# Side-chain changes in a minibinder against CqsS

The starting design was a helical minibinder of 83 residues that laid its third and fourth helices against CqsS, the CAI-1 autoinducer sensor kinase/phosphatase from Bacteroidota. All structures and binding outcomes described here were computed, not measured.

Target sequence, which may be a single domain of the protein: MENTILKGKKILIVEDDLPSRLYLNKILEKTGAILINAGDGGEAVIMAEKNPDIALILLDIQLPGLNGYAAATKIKKSGHKGKIVAQTAYSLADDLEKIRSSDFDDYIIKPIYPDQLIEKISTIIAKANLVI

Starting binder sequence: MRERILRVLEDMVEHPDLEEYAEEARRALREIVARVTDEEIEEIFEELSDKYPGPEGLFRIYQGLKVLVELVEEIREEARRRQ

Modelled complex:
Amino acid sequence: MENTILKGKKILIVEDDLPSRLYLNKILEKTGAILINAGDGGEAVIMAEKNPDIALILLDIQLPGLNGYAAATKIKKSGHKGKIVAQTAYSLADDLEKIRSSDFDDYIIKPIYPDQLIEKISTIIAKANLVI
Amino acid sequence: MRERILRVLEDMVEHPDLEEYAEEARRALREIVARVTDEEIEEIFEELSDKYPGPEGLFRIYQGLKVLVELVEEIREEARRRQ
């Protein structure tokens, strides 16, 4: 079953844009994942702290207030073990290098397509499960 | 009226090339979308998702909702500029 890896896994979706939040939640609800939502970077930090068992955080870089870079840093600094995946509209080499040099574990370039999102997230979580 | 928004979004999902009727549809949406709430957007999303299941349908619904929200922001921005 292609969705077995995500079933029961907690995923935090951090998105301030209502259409994008509805879309991402709809894609992932079919996987059996447990979905948690935050509307800004500050809320994302709070939700990560309250839920240490979140396996993956899907985090929009361009958030109002506390931006995605700052949120990722605070979550990692707290010792959270979940993988943090950036959502970015930027595909230029310099922009991607900034993401790679930051506290993000991976990235997804917008526009996000349903099957590509599920495959990407499943791969990240499967790789994390191979830890010694 | 929620039903008018639904009809326009259904047309966008089924028929992406609406340039022939674009100005009248845009005008109708501008009158309606200025008052649309997040709850109404959520209800519209769920209804369309049931009607157009599958990855392609979901993606096109998402694209249509982005247009709706962008129109709302455009209308609000135009009102601020007239101040």

On the binder's helix 3, D38 and I41 rested on target L18, and E42 on target L22. Binder F45 lay across target L22, Y23 and K26, while binder E46 formed a salt bridge with that lysine.

On helix 4, P55 met target P114, L58 sat against target Y23, K26 and I27, and F59 reached P111 and Y113 in a target loop. Binder Y62 covered target P19, S20 and Y23 and hydrogen-bonded to the serine. Binder L65, K66 and V69 gathered around target P19, with K66 also pairing with target D17.

Each variant was made from, and compared with, the best design up to that point, called the reference.

## I75→D

With I75→D, in binder helix 4, computed binding went up sharply. Neither isoleucine nor aspartate had a steady contact with the target here, but elsewhere the backbone of binder P53 gained a hydrogen bond to target K30. Exchanging a hydrophobic side chain for a charged one may have altered how the helices settled, though the contacts do not show how. This variant became the reference.

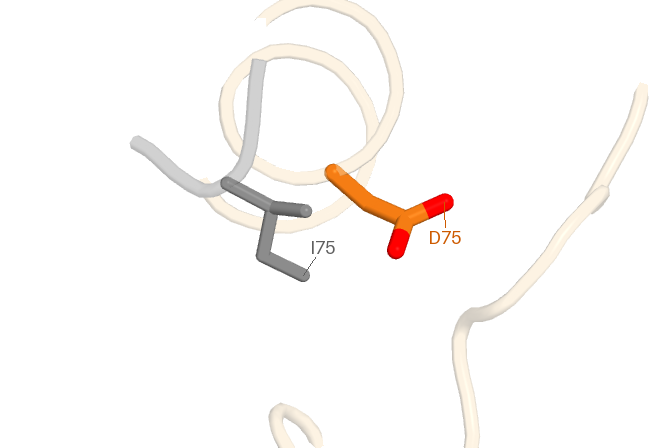
The binder's I75→D change, with the old side chain gray and the new one orange; target residues, blue in close-ups, are too distant to appear here. Only one of the repeated predictions is pictured each time, with dashes for its possible hydrogen bonds; only those that persist from model to model count as bonds in the text.

## E70→R

Reversing a charge on helix 4 with E70→R gave a variant predicted to bind worse. Neither residue engaged the target consistently, yet the hydrogen bond between binder P53 and target K30 disappeared. That indirect loss may have contributed, and E70 was kept.

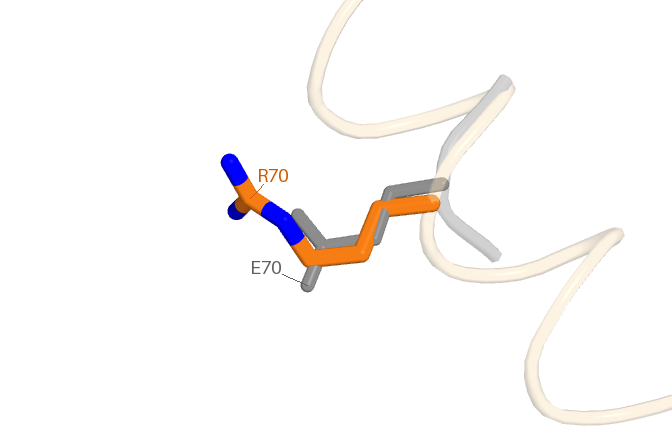
Binder change E70→R, with no target residue near enough to draw.

## K66→Q

The K66→Q change left computed binding about the same. Lysine had formed a salt bridge with target D17 and leaned on target P19, whereas the neutral glutamine only grazed the proline. The bridge therefore seemed to be worth little, as is common when water competes for both charges. The reference stayed as it was.

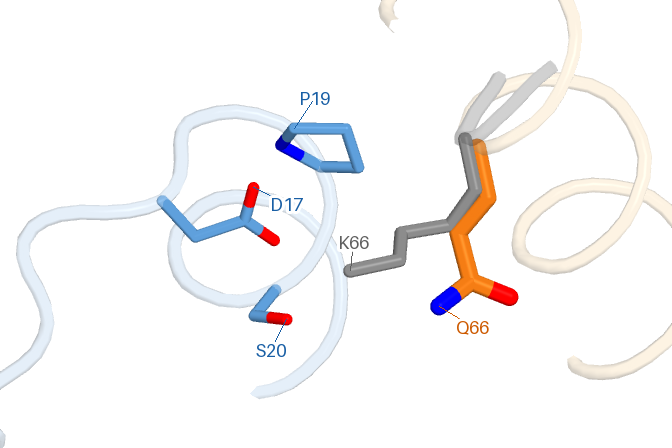
Binder change K66→Q beside target D17, P19 and S20.

## L65→Y

The L65→Y variant was predicted to bind much more weakly and was set aside. Tyrosine kept leucine's contact with target P19 and also reached target L22. Meanwhile, target L18 lost binder I41 and met binder E42 instead. The larger ring may have nudged helix 3 out of position, which would explain why touching more of the target did not help.

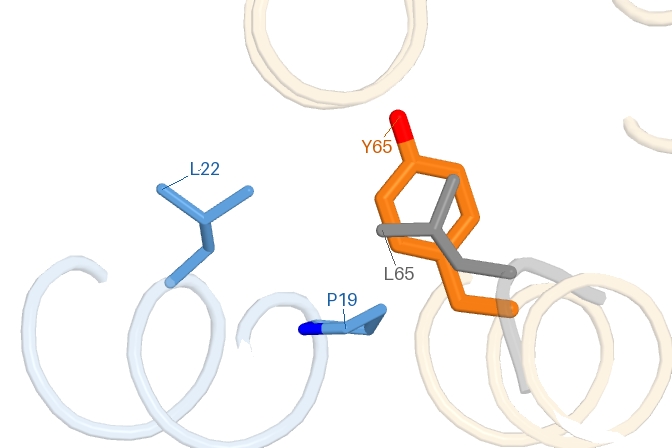
Binder change L65→Y with target P19 and L22.

## P55→W

Computed binding went down with P55→W, at the start of helix 4. Proline had touched only target P114, while tryptophan spread over target I27, K30 and I118 as well, and binder F59 picked up target Y23. However, binder L58 lost target I27, and binder P53 lost its hydrogen bond to target K30. The bulky indole appeared to displace interactions more useful than those it supplied, and P55 stayed.

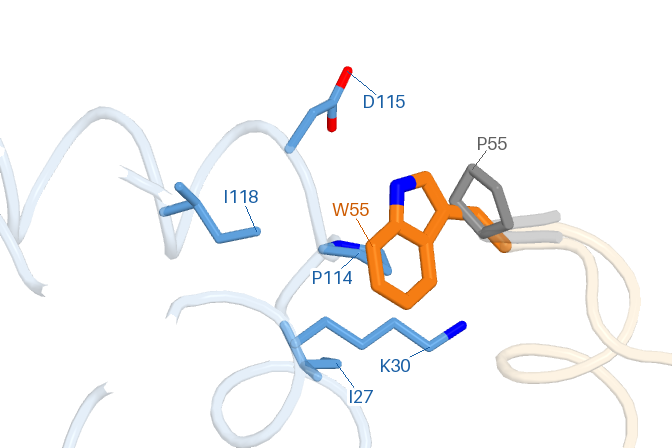
Binder change P55→W among target I27, K30, P114, D115 and I118.

## Y62→F

Removing a hydroxyl from helix 4 through Y62→F produced a design predicted to bind more tightly. The ring still lay on target P19, S20 and Y23, although its hydrogen bond to S20 was gone, as was the salt bridge from binder K66 to target D17. A hydroxyl must shed water to enter an interface, and this one may not have repaid that cost. The new reference carried I75→D/Y62→F.

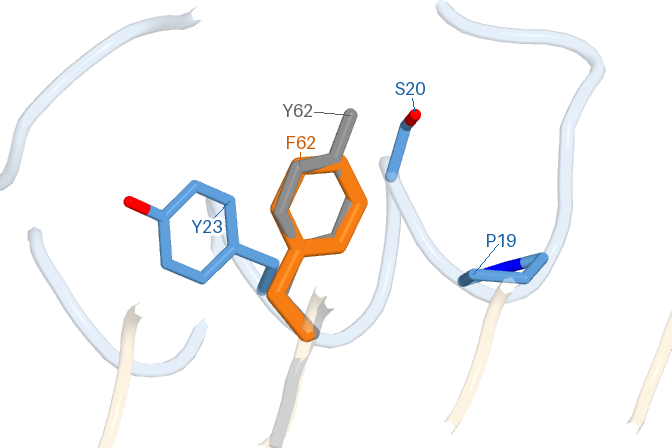
Binder change Y62→F against target P19, S20 and Y23.

## F62→L

At the same position, F62→L made little difference to predicted binding. Leucine held on to target P19 and Y23 but no longer reached S20. This suggested that hydrophobic coverage of the proline and tyrosine mattered more than having an aromatic ring. The reference retained F62.

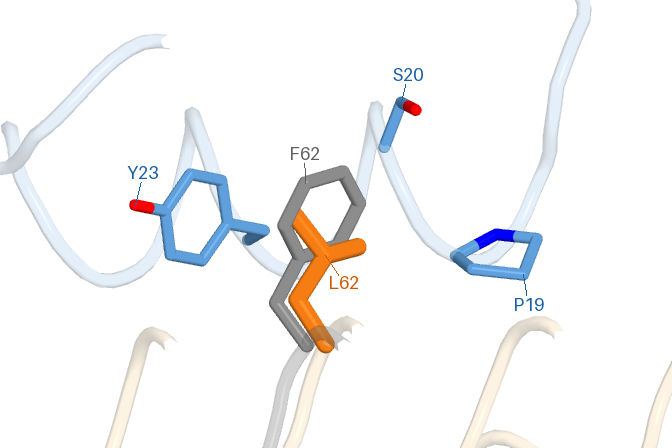
Binder change F62→L next to target P19, S20 and Y23.

## I41→L

On helix 3, I41→L sent computed binding down steeply. Both isomers touched target L18, and binder K66 even regained its salt bridge with target D17, so the contacts do not explain the drop. Isoleucine branches closer to the backbone than leucine, and that shape may have fitted better against the target or within the binder. I41 remained.

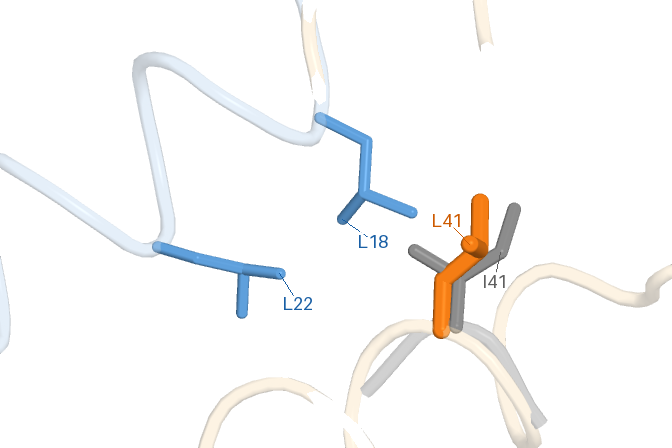
Binder change I41→L with target L18 and L22.

## F45→R

A variant carrying F45→R, also on helix 3, was predicted to bind far worse and was dropped. Phenylalanine had rested on target L22, Y23 and K26. With arginine, the binder could not be placed reliably, so no new contacts can be described. A charged group was plausibly a poor match for a surface made of a leucine, an aromatic ring and the hydrocarbon stem of a lysine.

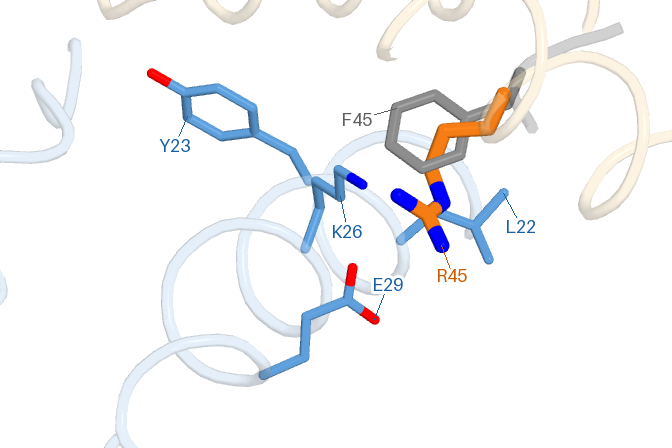
Binder change F45→R with target L22, Y23, K26 and E29.

## F45→E

Introducing the opposite charge with F45→E also lowered computed binding greatly. Glutamate kept only the contact with target L22 and formed no salt bridge with target K26. Since both charges fared badly, the likely common cause was the loss of phenylalanine's broad nonpolar face. F45 was retained.

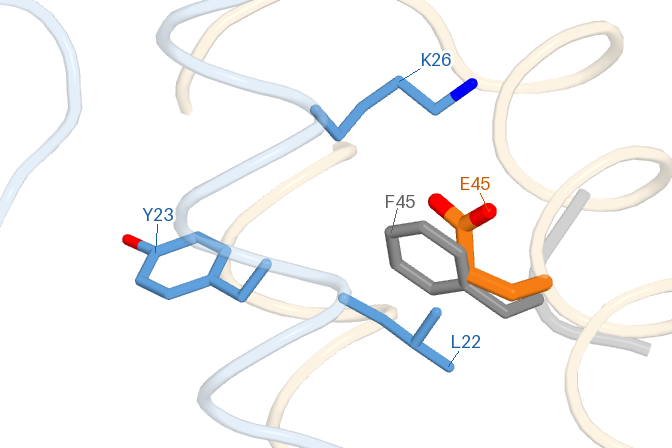
Binder change F45→E beside target L22, Y23 and K26.

## F59→I

The F59→I variant was predicted to bind about as well as the reference, which it did not replace. Phenylalanine had touched target P111 and Y113, whereas isoleucine touched Y113 and P114. The salt bridge from binder K66 to target D17 also returned. This part of the target seemed able to accommodate either hydrophobic shape.

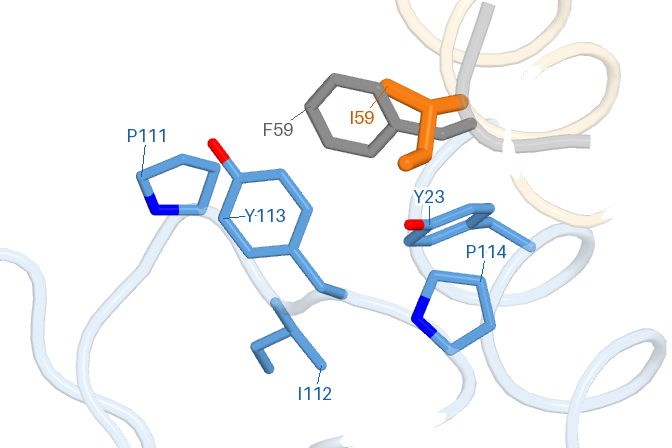
Binder change F59→I near target Y23, P111, I112, Y113 and P114.

## E10→I

In helix 1, E10→I led to much weaker predicted binding. Neither side chain made lasting contact with the target, leaving no direct explanation at the interface. Glutamate generally suits a solvent-facing helix better than isoleucine does, so an effect on the binder's own fold is possible. The change was not kept.

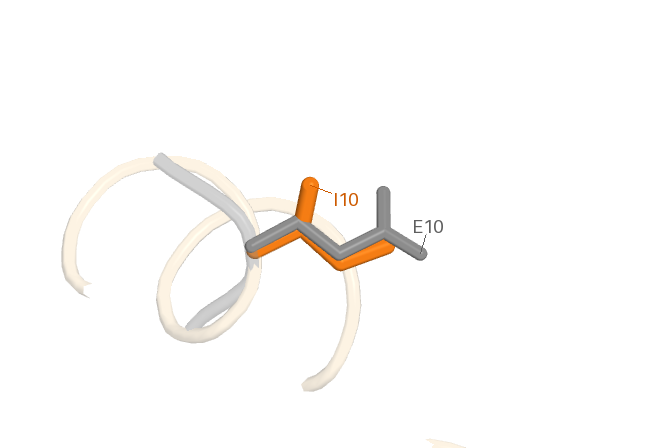
Binder change E10→I, too far from the target for any of its residues to be drawn.

## P55→I

Computed binding fell a long way with P55→I, and proline stayed in the reference. Isoleucine touched target P114 just as proline had, and binder K66 paired again with target D17, so the contacts do not account for the loss. Because tryptophan also did worse here, proline's constrained backbone may have helped set the start of helix 4.

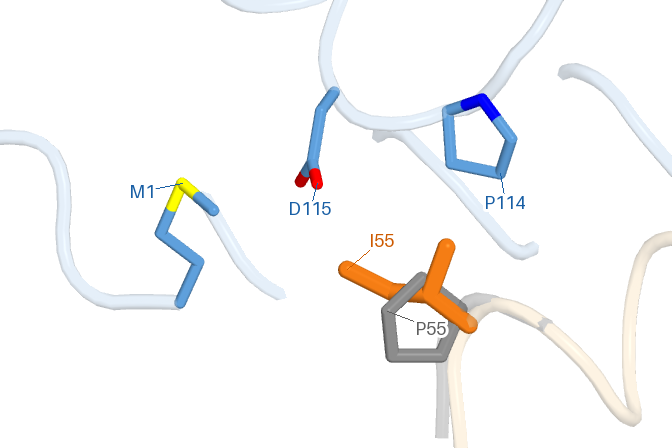
Binder change P55→I with target M1, P114 and D115.

## G64→A

Adding a methyl group with G64→A gave a variant predicted to bind better. Neither glycine nor alanine had a steady partner on the target. Alanine favors a helix much more than the flexible glycine does, so it may have steadied helix 4 between the binder's interface residues F62 and L65. The reference now carried I75→D/Y62→F/G64→A.

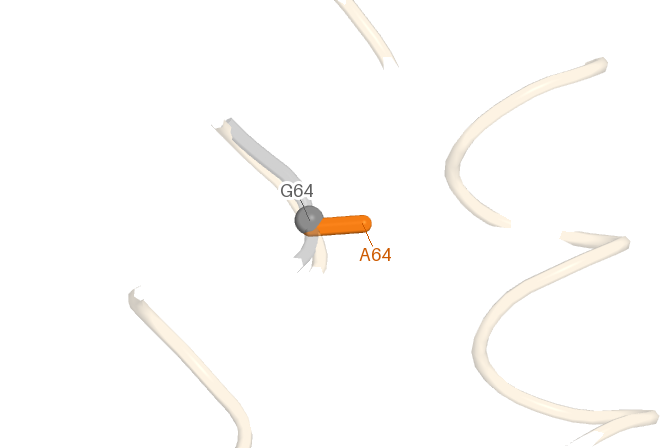
Binder change G64→A, with no target residue within drawing range.

## G54→D

With G54→D, in the loop before helix 4, computed binding was essentially unchanged. The position had no persistent target contact before or after. Loop glycines sometimes adopt shapes that other residues cannot, but this loop apparently tolerated aspartate. The reference kept G54.

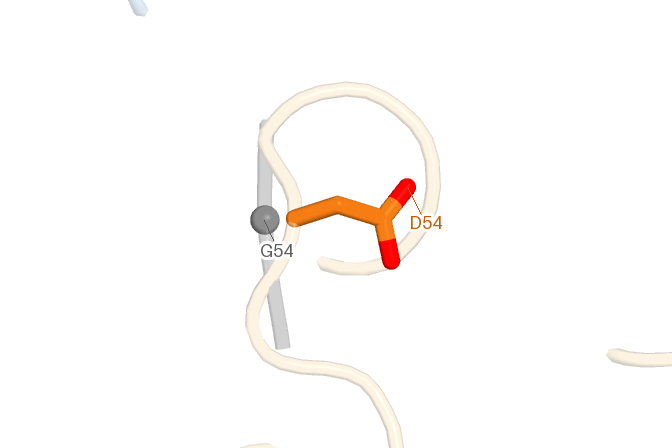
Binder change G54→D, with no target residue close enough to show.

## F62→S

The F62→S variant was predicted to bind more weakly and was not carried forward. Serine still touched target Y23 but lost the ring's contacts with P19 and S20. Binder F59 gained contact with target Y23, and binder K66 hydrogen-bonded to target S20, evidently without making up the difference. Taken with the tyrosine and leucine results, this pointed to a preference for a sizeable, fully nonpolar side chain.

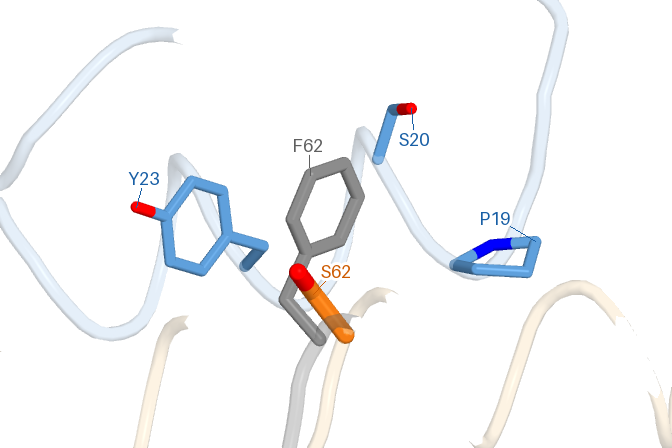
Binder change F62→S facing target P19, S20 and Y23.

## The resulting design

The best design overall carried I75→D/Y62→F/G64→A and was predicted to bind far more tightly than the start, with a confidently modelled interface.

Final binder sequence: MRERILRVLEDMVEHPDLEEYAEEARRALREIVARVTDEEIEEIFEELSDKYPGPEGLFRIFQALKVLVELVEEDREEARRRQ

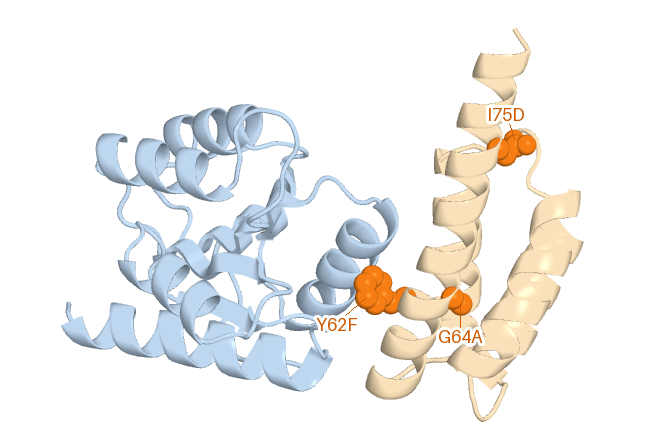
The whole final complex, with the target pale blue, the binder pale orange and the side chains that differ from the start as orange spheres.

## What this target wants from a binder

The predictions favored a largely nonpolar face, built from two helices, covering target L18, P19, L22 and Y23 and extending to target P111, Y113 and P114. On binder helix 3, they favored phenylalanine at position 45 and isoleucine at 41. On helix 4, they favored proline at 55, phenylalanine or leucine at 62, and leucine at 65, while 59 accepted phenylalanine or isoleucine. Binder D38, E42, E46, L58 and V69 also lined the interface but were never varied.

The salt bridge to target D17 and the hydrogen bond to target S20 appeared dispensable. Away from the interface, computed binding benefited from aspartate at binder position 75 and alanine at 64, and from keeping the glutamates at 10 and 70.

The predictions argued against a charge at binder position 45, tyrosine at 65, serine at 62, tryptophan or isoleucine at 55, and even the conservative swap to leucine at 41. Overall, they favored well-fitted nonpolar side chains over bulkier ones that simply touched more of the target.